Nanobody substitutions against an acetolactate synthase small subunit

The surface this nanobody covered in the models was a lysine-rich helix, a neighbouring strand and the loop joining them, on the acetolactate synthase small subunit from Coriobacteriia. Acidic and hydrophobic side chains lay among the lysines. All structures here were computed, and the effect of each substitution was inferred from those predictions rather than measured.

Target sequence: MDKVLSVENFTLSIIVANRAGALSRVTGLFSRRGYNIDTLTVSPMVEDVTMSRIIMTSSGDEATRKQIIKQLDKLFDVKEVKLI

Starting nanobody: QVQLVESGGGSVQAGGSLRLSCAASGTISYILAYGWFRQAPGKEREGVAALNPHLDRTYYADSVKGRFTVSLDNAKNTVYLQMNSLKPEDTALYYCAAGLSISPRKRLTGPYDYWGQGTQVTVSA

Backbone model:
């Protein structure tokens, strides 16, 4: 059964190095490409305080989601990307 | 949940070829990485090949580059490992793995969340 092929909400878990500028570089990816950020939460990781977890909800079609993941993969501060 | 079922293992002479298959089922739209691993007797398990569907990229261990090819058939949700020019040192139990995450610096090691039962490949001299 086909869903309407349109904008859907999705949530990403992104682990980044806890360095100055890392969050800015992640969010800048969205602003430069005109992607909306619906929600954003950032917390240091309990397991490794040198890293932070970003929980980000965004919206877009499947092509947009794939492009976002591709661009996050290119950022050197990004250690893990998970679709949740 | 994701289930992975490997097939295609067997015995071949050195220089031969085999094609391993890994059929994925369940909530597969969340899979961001597939990997093939192998473990020979007395050795630690090692990553052989990886495929990141969202990135259209594949990765290989140095020991298999040019001989092995990983691919994905989206229509069948099946990952293949084509193994050519097989050598006795390729003898191992081969596992398919799937991950819900990608780790840019750990393509061949993981982490991977789901694993198959393994299929034996035996290469005789």

Residues are numbered sequentially along each chain, not by an antibody scheme. Each mutant was made from and compared with the working design, meaning the best design so far, which at first was the starting nanobody.

1. With P104->Y in CDR3, the binder was predicted to grip the target far more loosely than the working design did. The proline had rested against target K79, at the start of the strand, whereas the tyrosine mutant could not be placed reliably. A bulky, rigid aromatic ring may have fitted poorly in that corner.

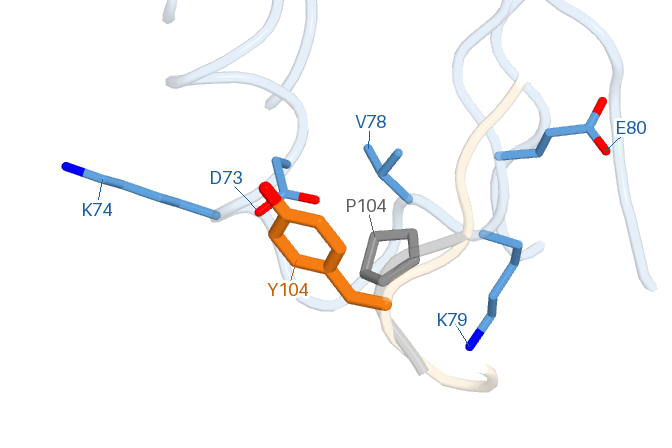
P104->Y laid onto the earlier pose near target D73, V78 and K79, with the old side chain gray, the new one orange and target residues blue. In every panel, a dashed line is a polar contact in that particular model; only those that persist from model to model count as bonds in the text.

2. The R105->I mutant, also in CDR3, was expected to bind much less avidly than the working design. The arginine had sat close to the like charge of target K79, yet removing that apparent repulsion left no dependable binding pose. The contacts did not explain this result.

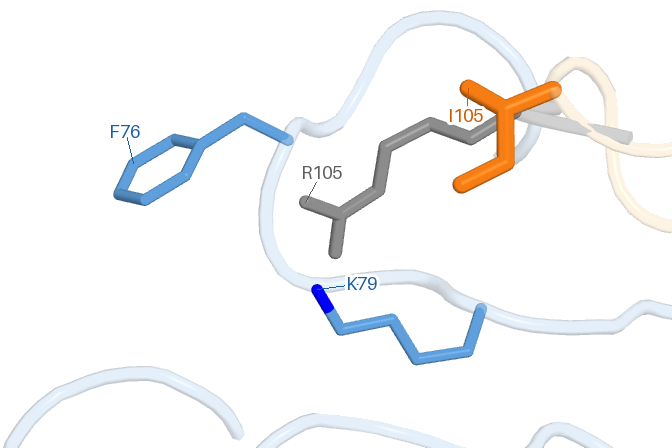
R105->I laid onto the earlier pose, with target F76 and K79.

3. R107->F in the binder's CDR3 sent predicted binding sharply down from the working design. The arginine had formed a salt bridge with D73 on the target helix, and with phenylalanine no convincing complex emerged. A neutral ring cannot pair with a carboxylate, so the lost charge was a plausible cause.

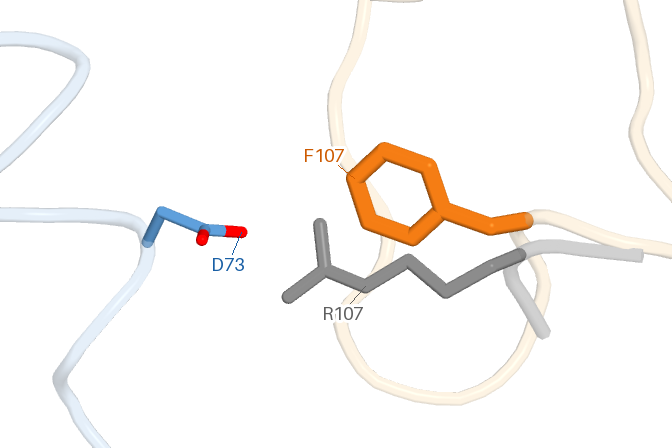
R107->F beside target D73.

4. Mutant L55->Y, in CDR2, was modelled as a weaker binder than the working design. Leucine had lain against K70 and D73 on the target helix, while the mutant's position was uncertain. An aliphatic side chain can nestle along the hydrocarbon stem of a lysine, and tyrosine was perhaps too large to do the same here.

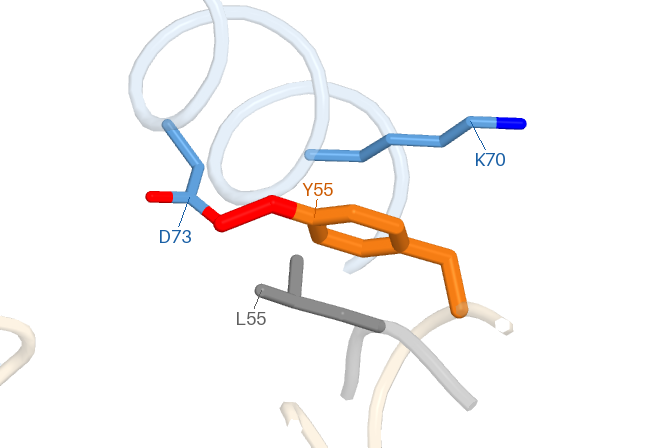
L55->Y with target K70 and D73.

5. Once L32->F was made in CDR1, the predicted grip was much looser than the working design's. Leucine had only grazed target I69, V81, K82 and L83, but the larger ring gave no trustworthy pose. Light contact with this mostly hydrophobic patch apparently did not mean there was room for phenylalanine.

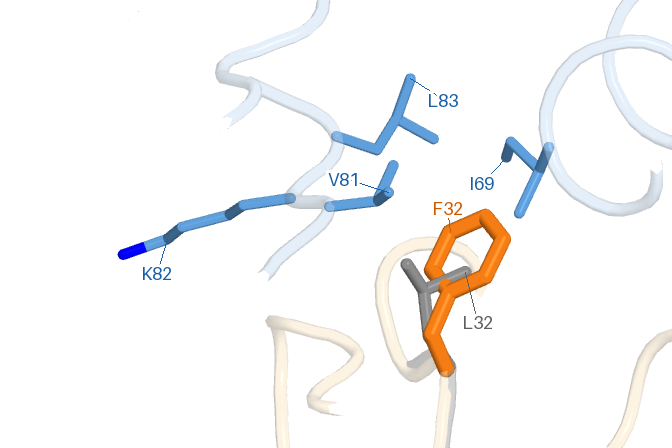
L32->F superimposed on the earlier pose, with target I69, V81, K82 and L83.

6. The L55->N mutant was predicted to bind less avidly than the working design. Leucine's packing against target K70 and D73 gave way to a poorly defined complex. Asparagine is close to leucine in size but polar, which suggested that hydrophobic character mattered at this CDR2 position.

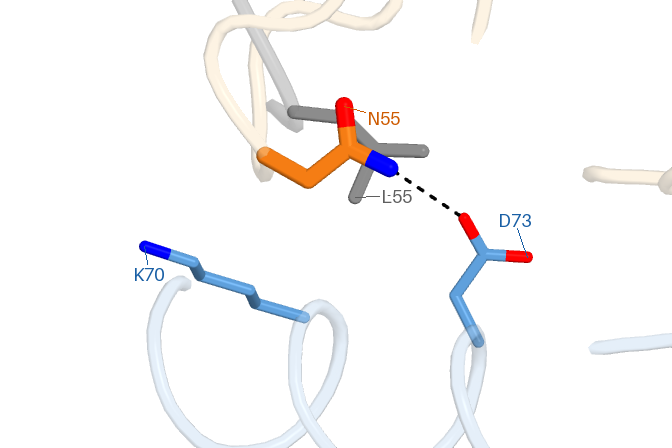
L55->N next to target K70 and D73.

7. I102->N in CDR3 put computed binding far below that of the working design. Isoleucine had touched target D73 and V81 while its backbone hydrogen-bonded to that of V81, and the mutant had no reliable placement. Asparagine has the same backbone groups, so the loss probably came from the side chain, whose nonpolar bulk may have positioned and sheltered that bond.

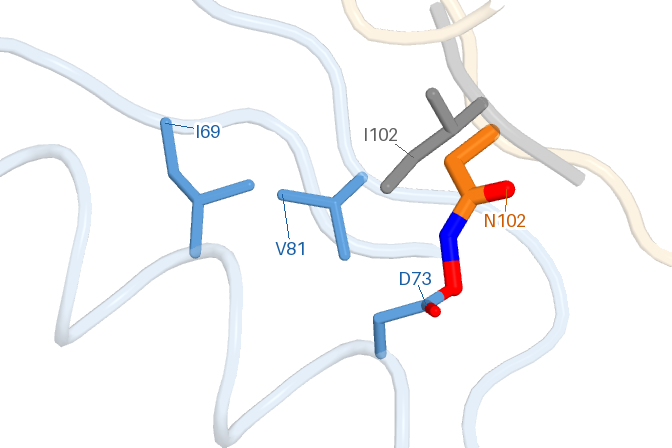
I102->N among target I69, D73 and V81.

8. Mutant R107->S behaved in the prediction as a severely compromised binder next to the working design. The salt bridge from CDR3 to target D73 was gone, and no clear pose remained. A small polar residue had now fared like a large aromatic one, pointing to a need for arginine's charge and reach.

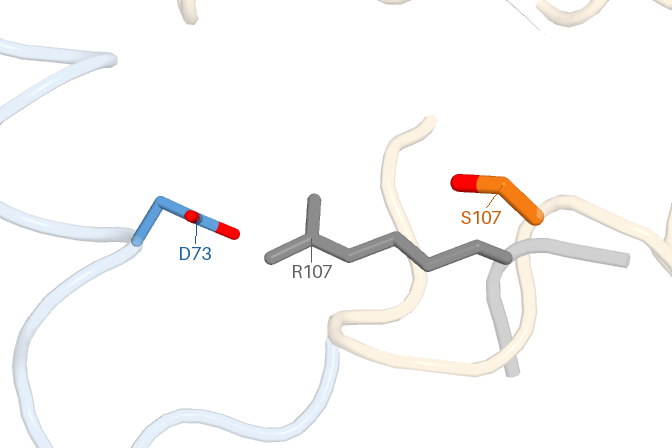
R107->S with target D73.

9. With P104->E, the binder was expected to hold the target far more loosely than the working design did. Proline had contacted target K79, and although glutamate might in principle pair with that lysine, the model found no secure arrangement. The nearby target acids D73 and E80 may have made a negative charge unwelcome.

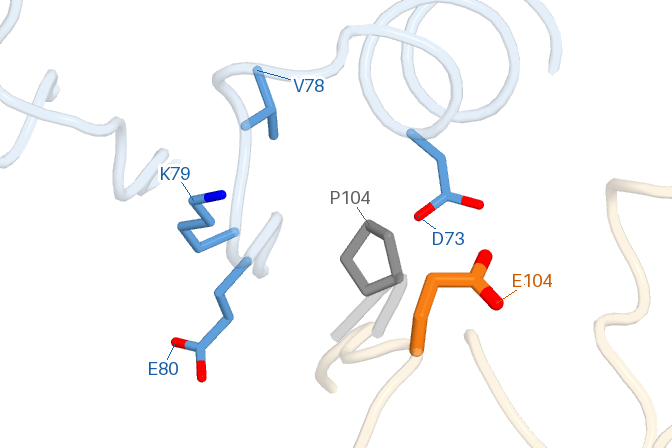
P104->E near target D73, V78, K79 and E80.

10. The L55->R mutant was predicted to bind far less avidly than the working design. In place of leucine's contacts with target K70 and D73 there was no well-defined interface. This was a larger loss than with tyrosine or asparagine, possibly because a long, positive side chain now faced the lysines of the target helix.

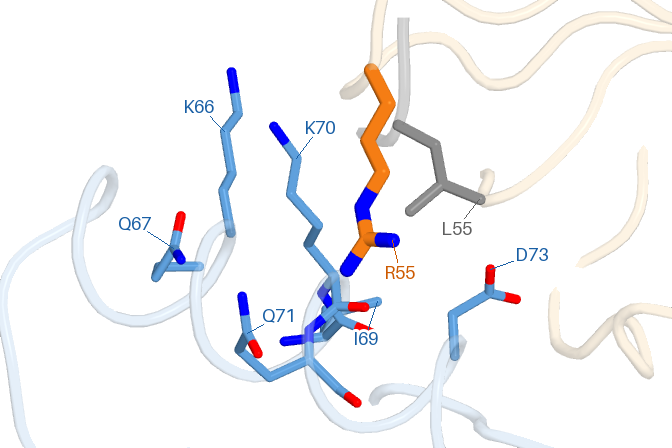
L55->R laid onto the earlier pose, with target residues including K66, K70 and D73.

11. P104->I on the binder brought predicted binding steeply down from the working design. The proline's contact with target K79 was again replaced by an uncertain pose. Hydrophobicity alone seemed insufficient here, and a side chain branched close to the backbone may have suited this part of CDR3 badly.

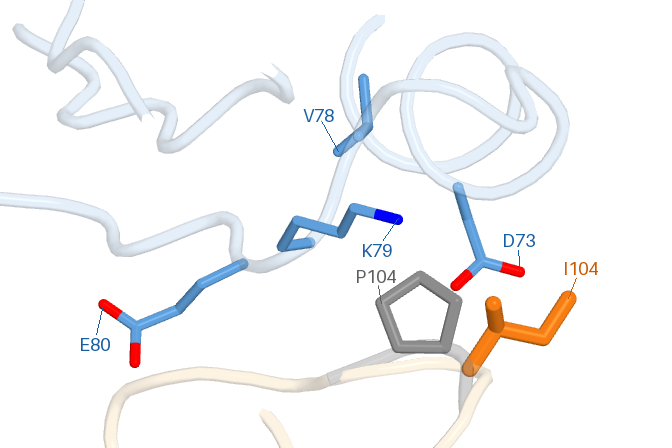
P104->I superimposed on the earlier pose, with target D73, V78, K79 and E80.

12. Mutant L55->V was modelled as roughly equivalent to the working design. Valine lay against target K70 and D73 as leucine had, and binder R105 gained a contact with target F76. A smaller aliphatic residue apparently did the same job on the helix, but it offered no clear gain and was not kept.

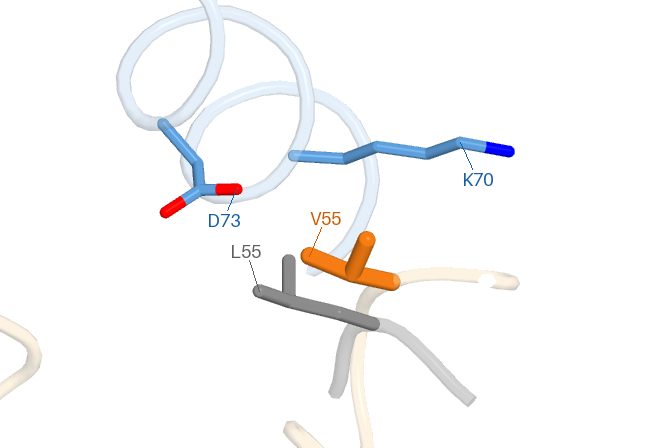
L55->V beside target K70 and D73.

13. Once L100->S was made in CDR3, the binder was predicted to grip more tightly than the working design did. Leucine had leaned on target K82, whereas serine formed a backbone-to-backbone hydrogen bond with target L83. Binder L32 also settled against L83. The gain may have come from closer seating along the strand rather than from any chemistry unique to serine. This mutant became the working design.

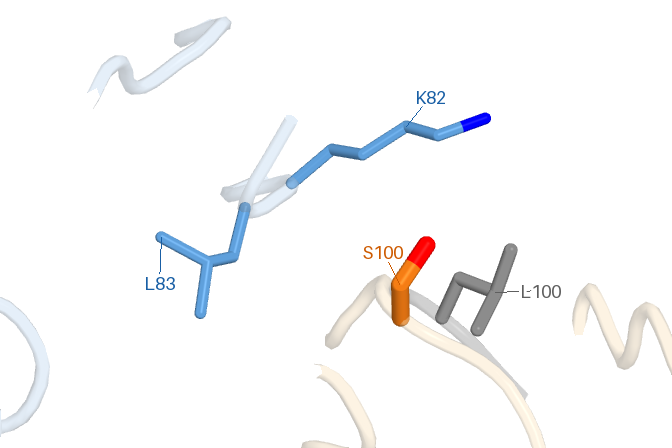
L100->S with target K82 and L83.

14. The S101->T mutant, at the next CDR3 position, was expected to bind more avidly than the working design. Serine had touched target E80 and K82, while threonine touched only E80 in this model, so the contacts did not account for the gain. Threonine favors an extended backbone and may have steadied the segment running beside the target strand. It was carried forward along with S100.

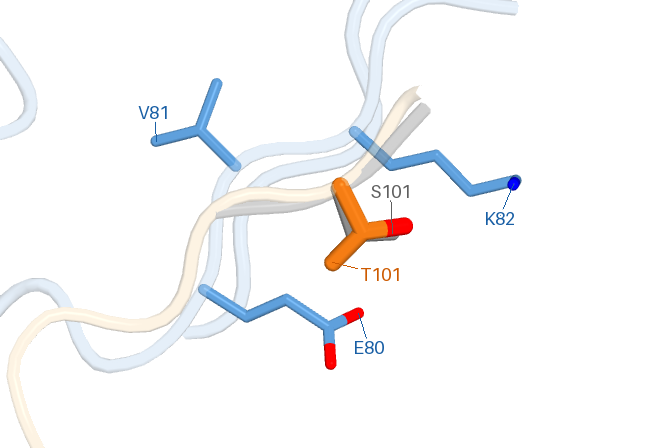
S101->T alongside target E80, V81 and K82.

15. P104->K in CDR3 raised predicted binding above the working design. Where proline had simply rested on target K79, lysine packed against D73 and K79 and hydrogen-bonded to the backbone of target D73, L75 and V78. Its own backbone also bonded to that of K79. Elsewhere, binder R57 gained a salt bridge with target D73, and binder R105 no longer sat close to K79. Lysine probably suited the site because its flexible chain could deliver a positive tip to the carbonyl oxygens where the helix ends, which tyrosine, glutamate and isoleucine could not do. The substitution joined the working design.

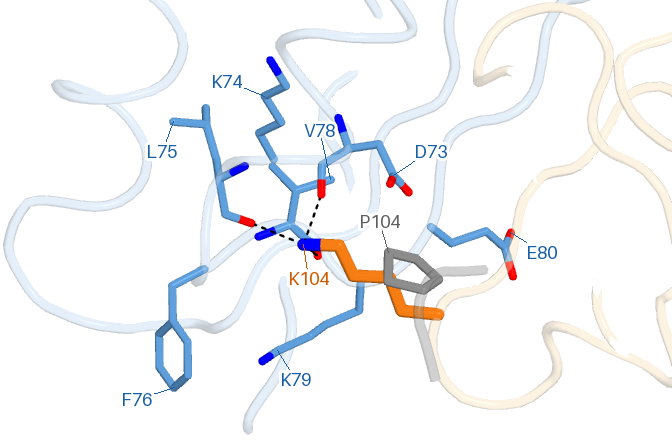
P104->K with target residues including D73, L75, V78 and K79.

16. Mutant I102->S came out of the prediction as a poorer binder than the working design. Serine kept the backbone bond to target V81 and added a hydrogen bond to target D73, but binder R107 lost its salt bridge to that aspartate. Binder Y30 shifted from target I84 to R65, and binder S103 and R105 picked up contacts with target E80 and K79, respectively. The new contacts apparently did not repay the losses. As with asparagine, a polar residue seemed a poor exchange for isoleucine, which stayed.

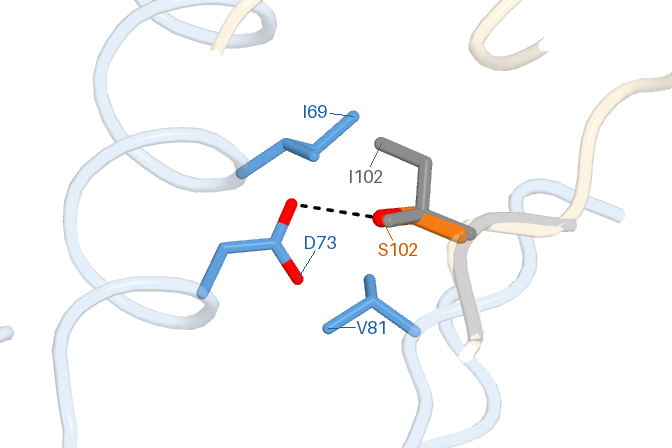
I102->S near target I69, D73 and V81.

17. With S29->G in CDR1, the binder was expected to grip about as tightly as the working design did. Both serine and glycine only brushed target R65 and L83, consistent with a peripheral position. The salt bridge from binder R57 to target D73 disappeared at no evident cost, suggesting that it was dispensable. The substitution was not adopted.

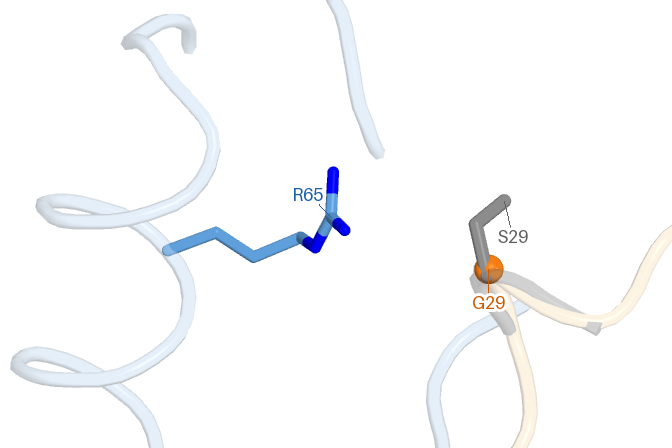
S29->G near target R65.

18. The S100->L mutant, which restored the original CDR3 residue, was predicted to bind about as well as the working design. Leucine kept the backbone-to-backbone bond with target L83 but lost the serine side chain's bond to that backbone, and binder Y30 moved from target I84 to R65. Serine's earlier advantage thus seemed to depend on context, perhaps because T101 and K104 now held the loop in register. S100 was retained.

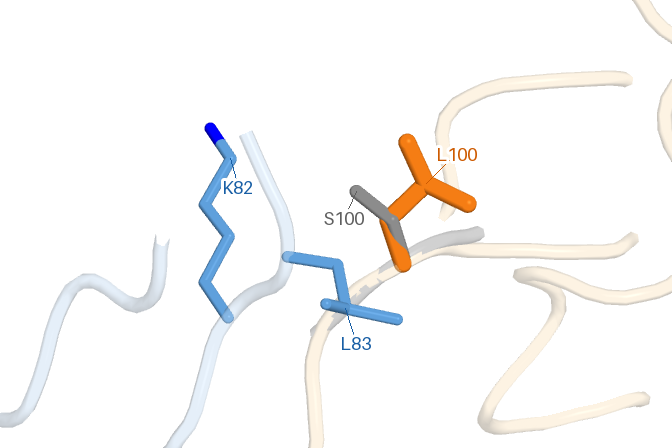
S100->L beside target K82 and L83.

The best design overall was mutant 15, which carried L100->S, S101->T and P104->K. It was predicted to bind far better than the starting nanobody, and its interface was modelled with confidence.

Final sequence: QVQLVESGGGSVQAGGSLRLSCAASGTISYILAYGWFRQAPGKEREGVAALNPHLDRTYYADSVKGRFTVSLDNAKNTVYLQMNSLKPEDTALYYCAAGSTISKRKRLTGPYDYWGQGTQVTVSA

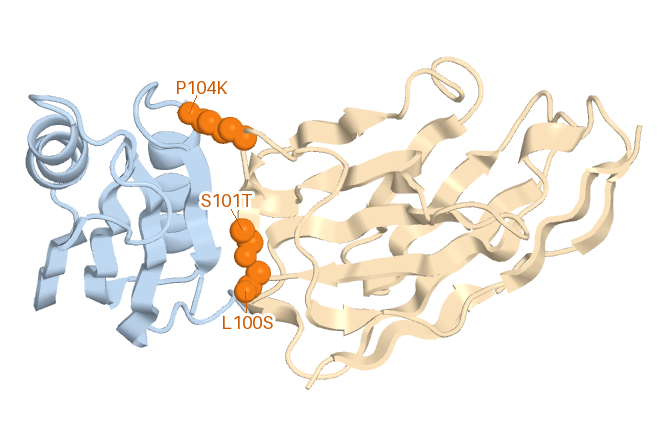
The whole final complex, with the target pale blue, the binder pale orange and the side chains that differ from the start shown as orange spheres.

For this target, the predictions favored a CDR3 that paired backbone to backbone with the exposed strand, with binder positions 100, 102 and 104 meeting target L83, V81 and K79. Along that stretch they preferred threonine to serine at 101, hydrophobic isoleucine at 102, and lysine at 104 to reach the backbone at the end of the helix. Serine at 100 helped when introduced, though leucine did about as well in the final background. Against the helix, they favored arginine at binder 107 to pair with target D73, and leucine or valine at binder 55 to lie on target K70 and D73. Binder L32 spanned target I69 and L83, while binder Y30 and H54 added packing that no substitution tested.

The predictions argued against small polar residues at binder 102, aromatic, polar or positive ones at 55, and tyrosine, glutamate or isoleucine at 104. They also disfavored enlarging L32 to phenylalanine, removing the charge at 107, and swapping R105 for isoleucine, even though that arginine had started out beside a target lysine.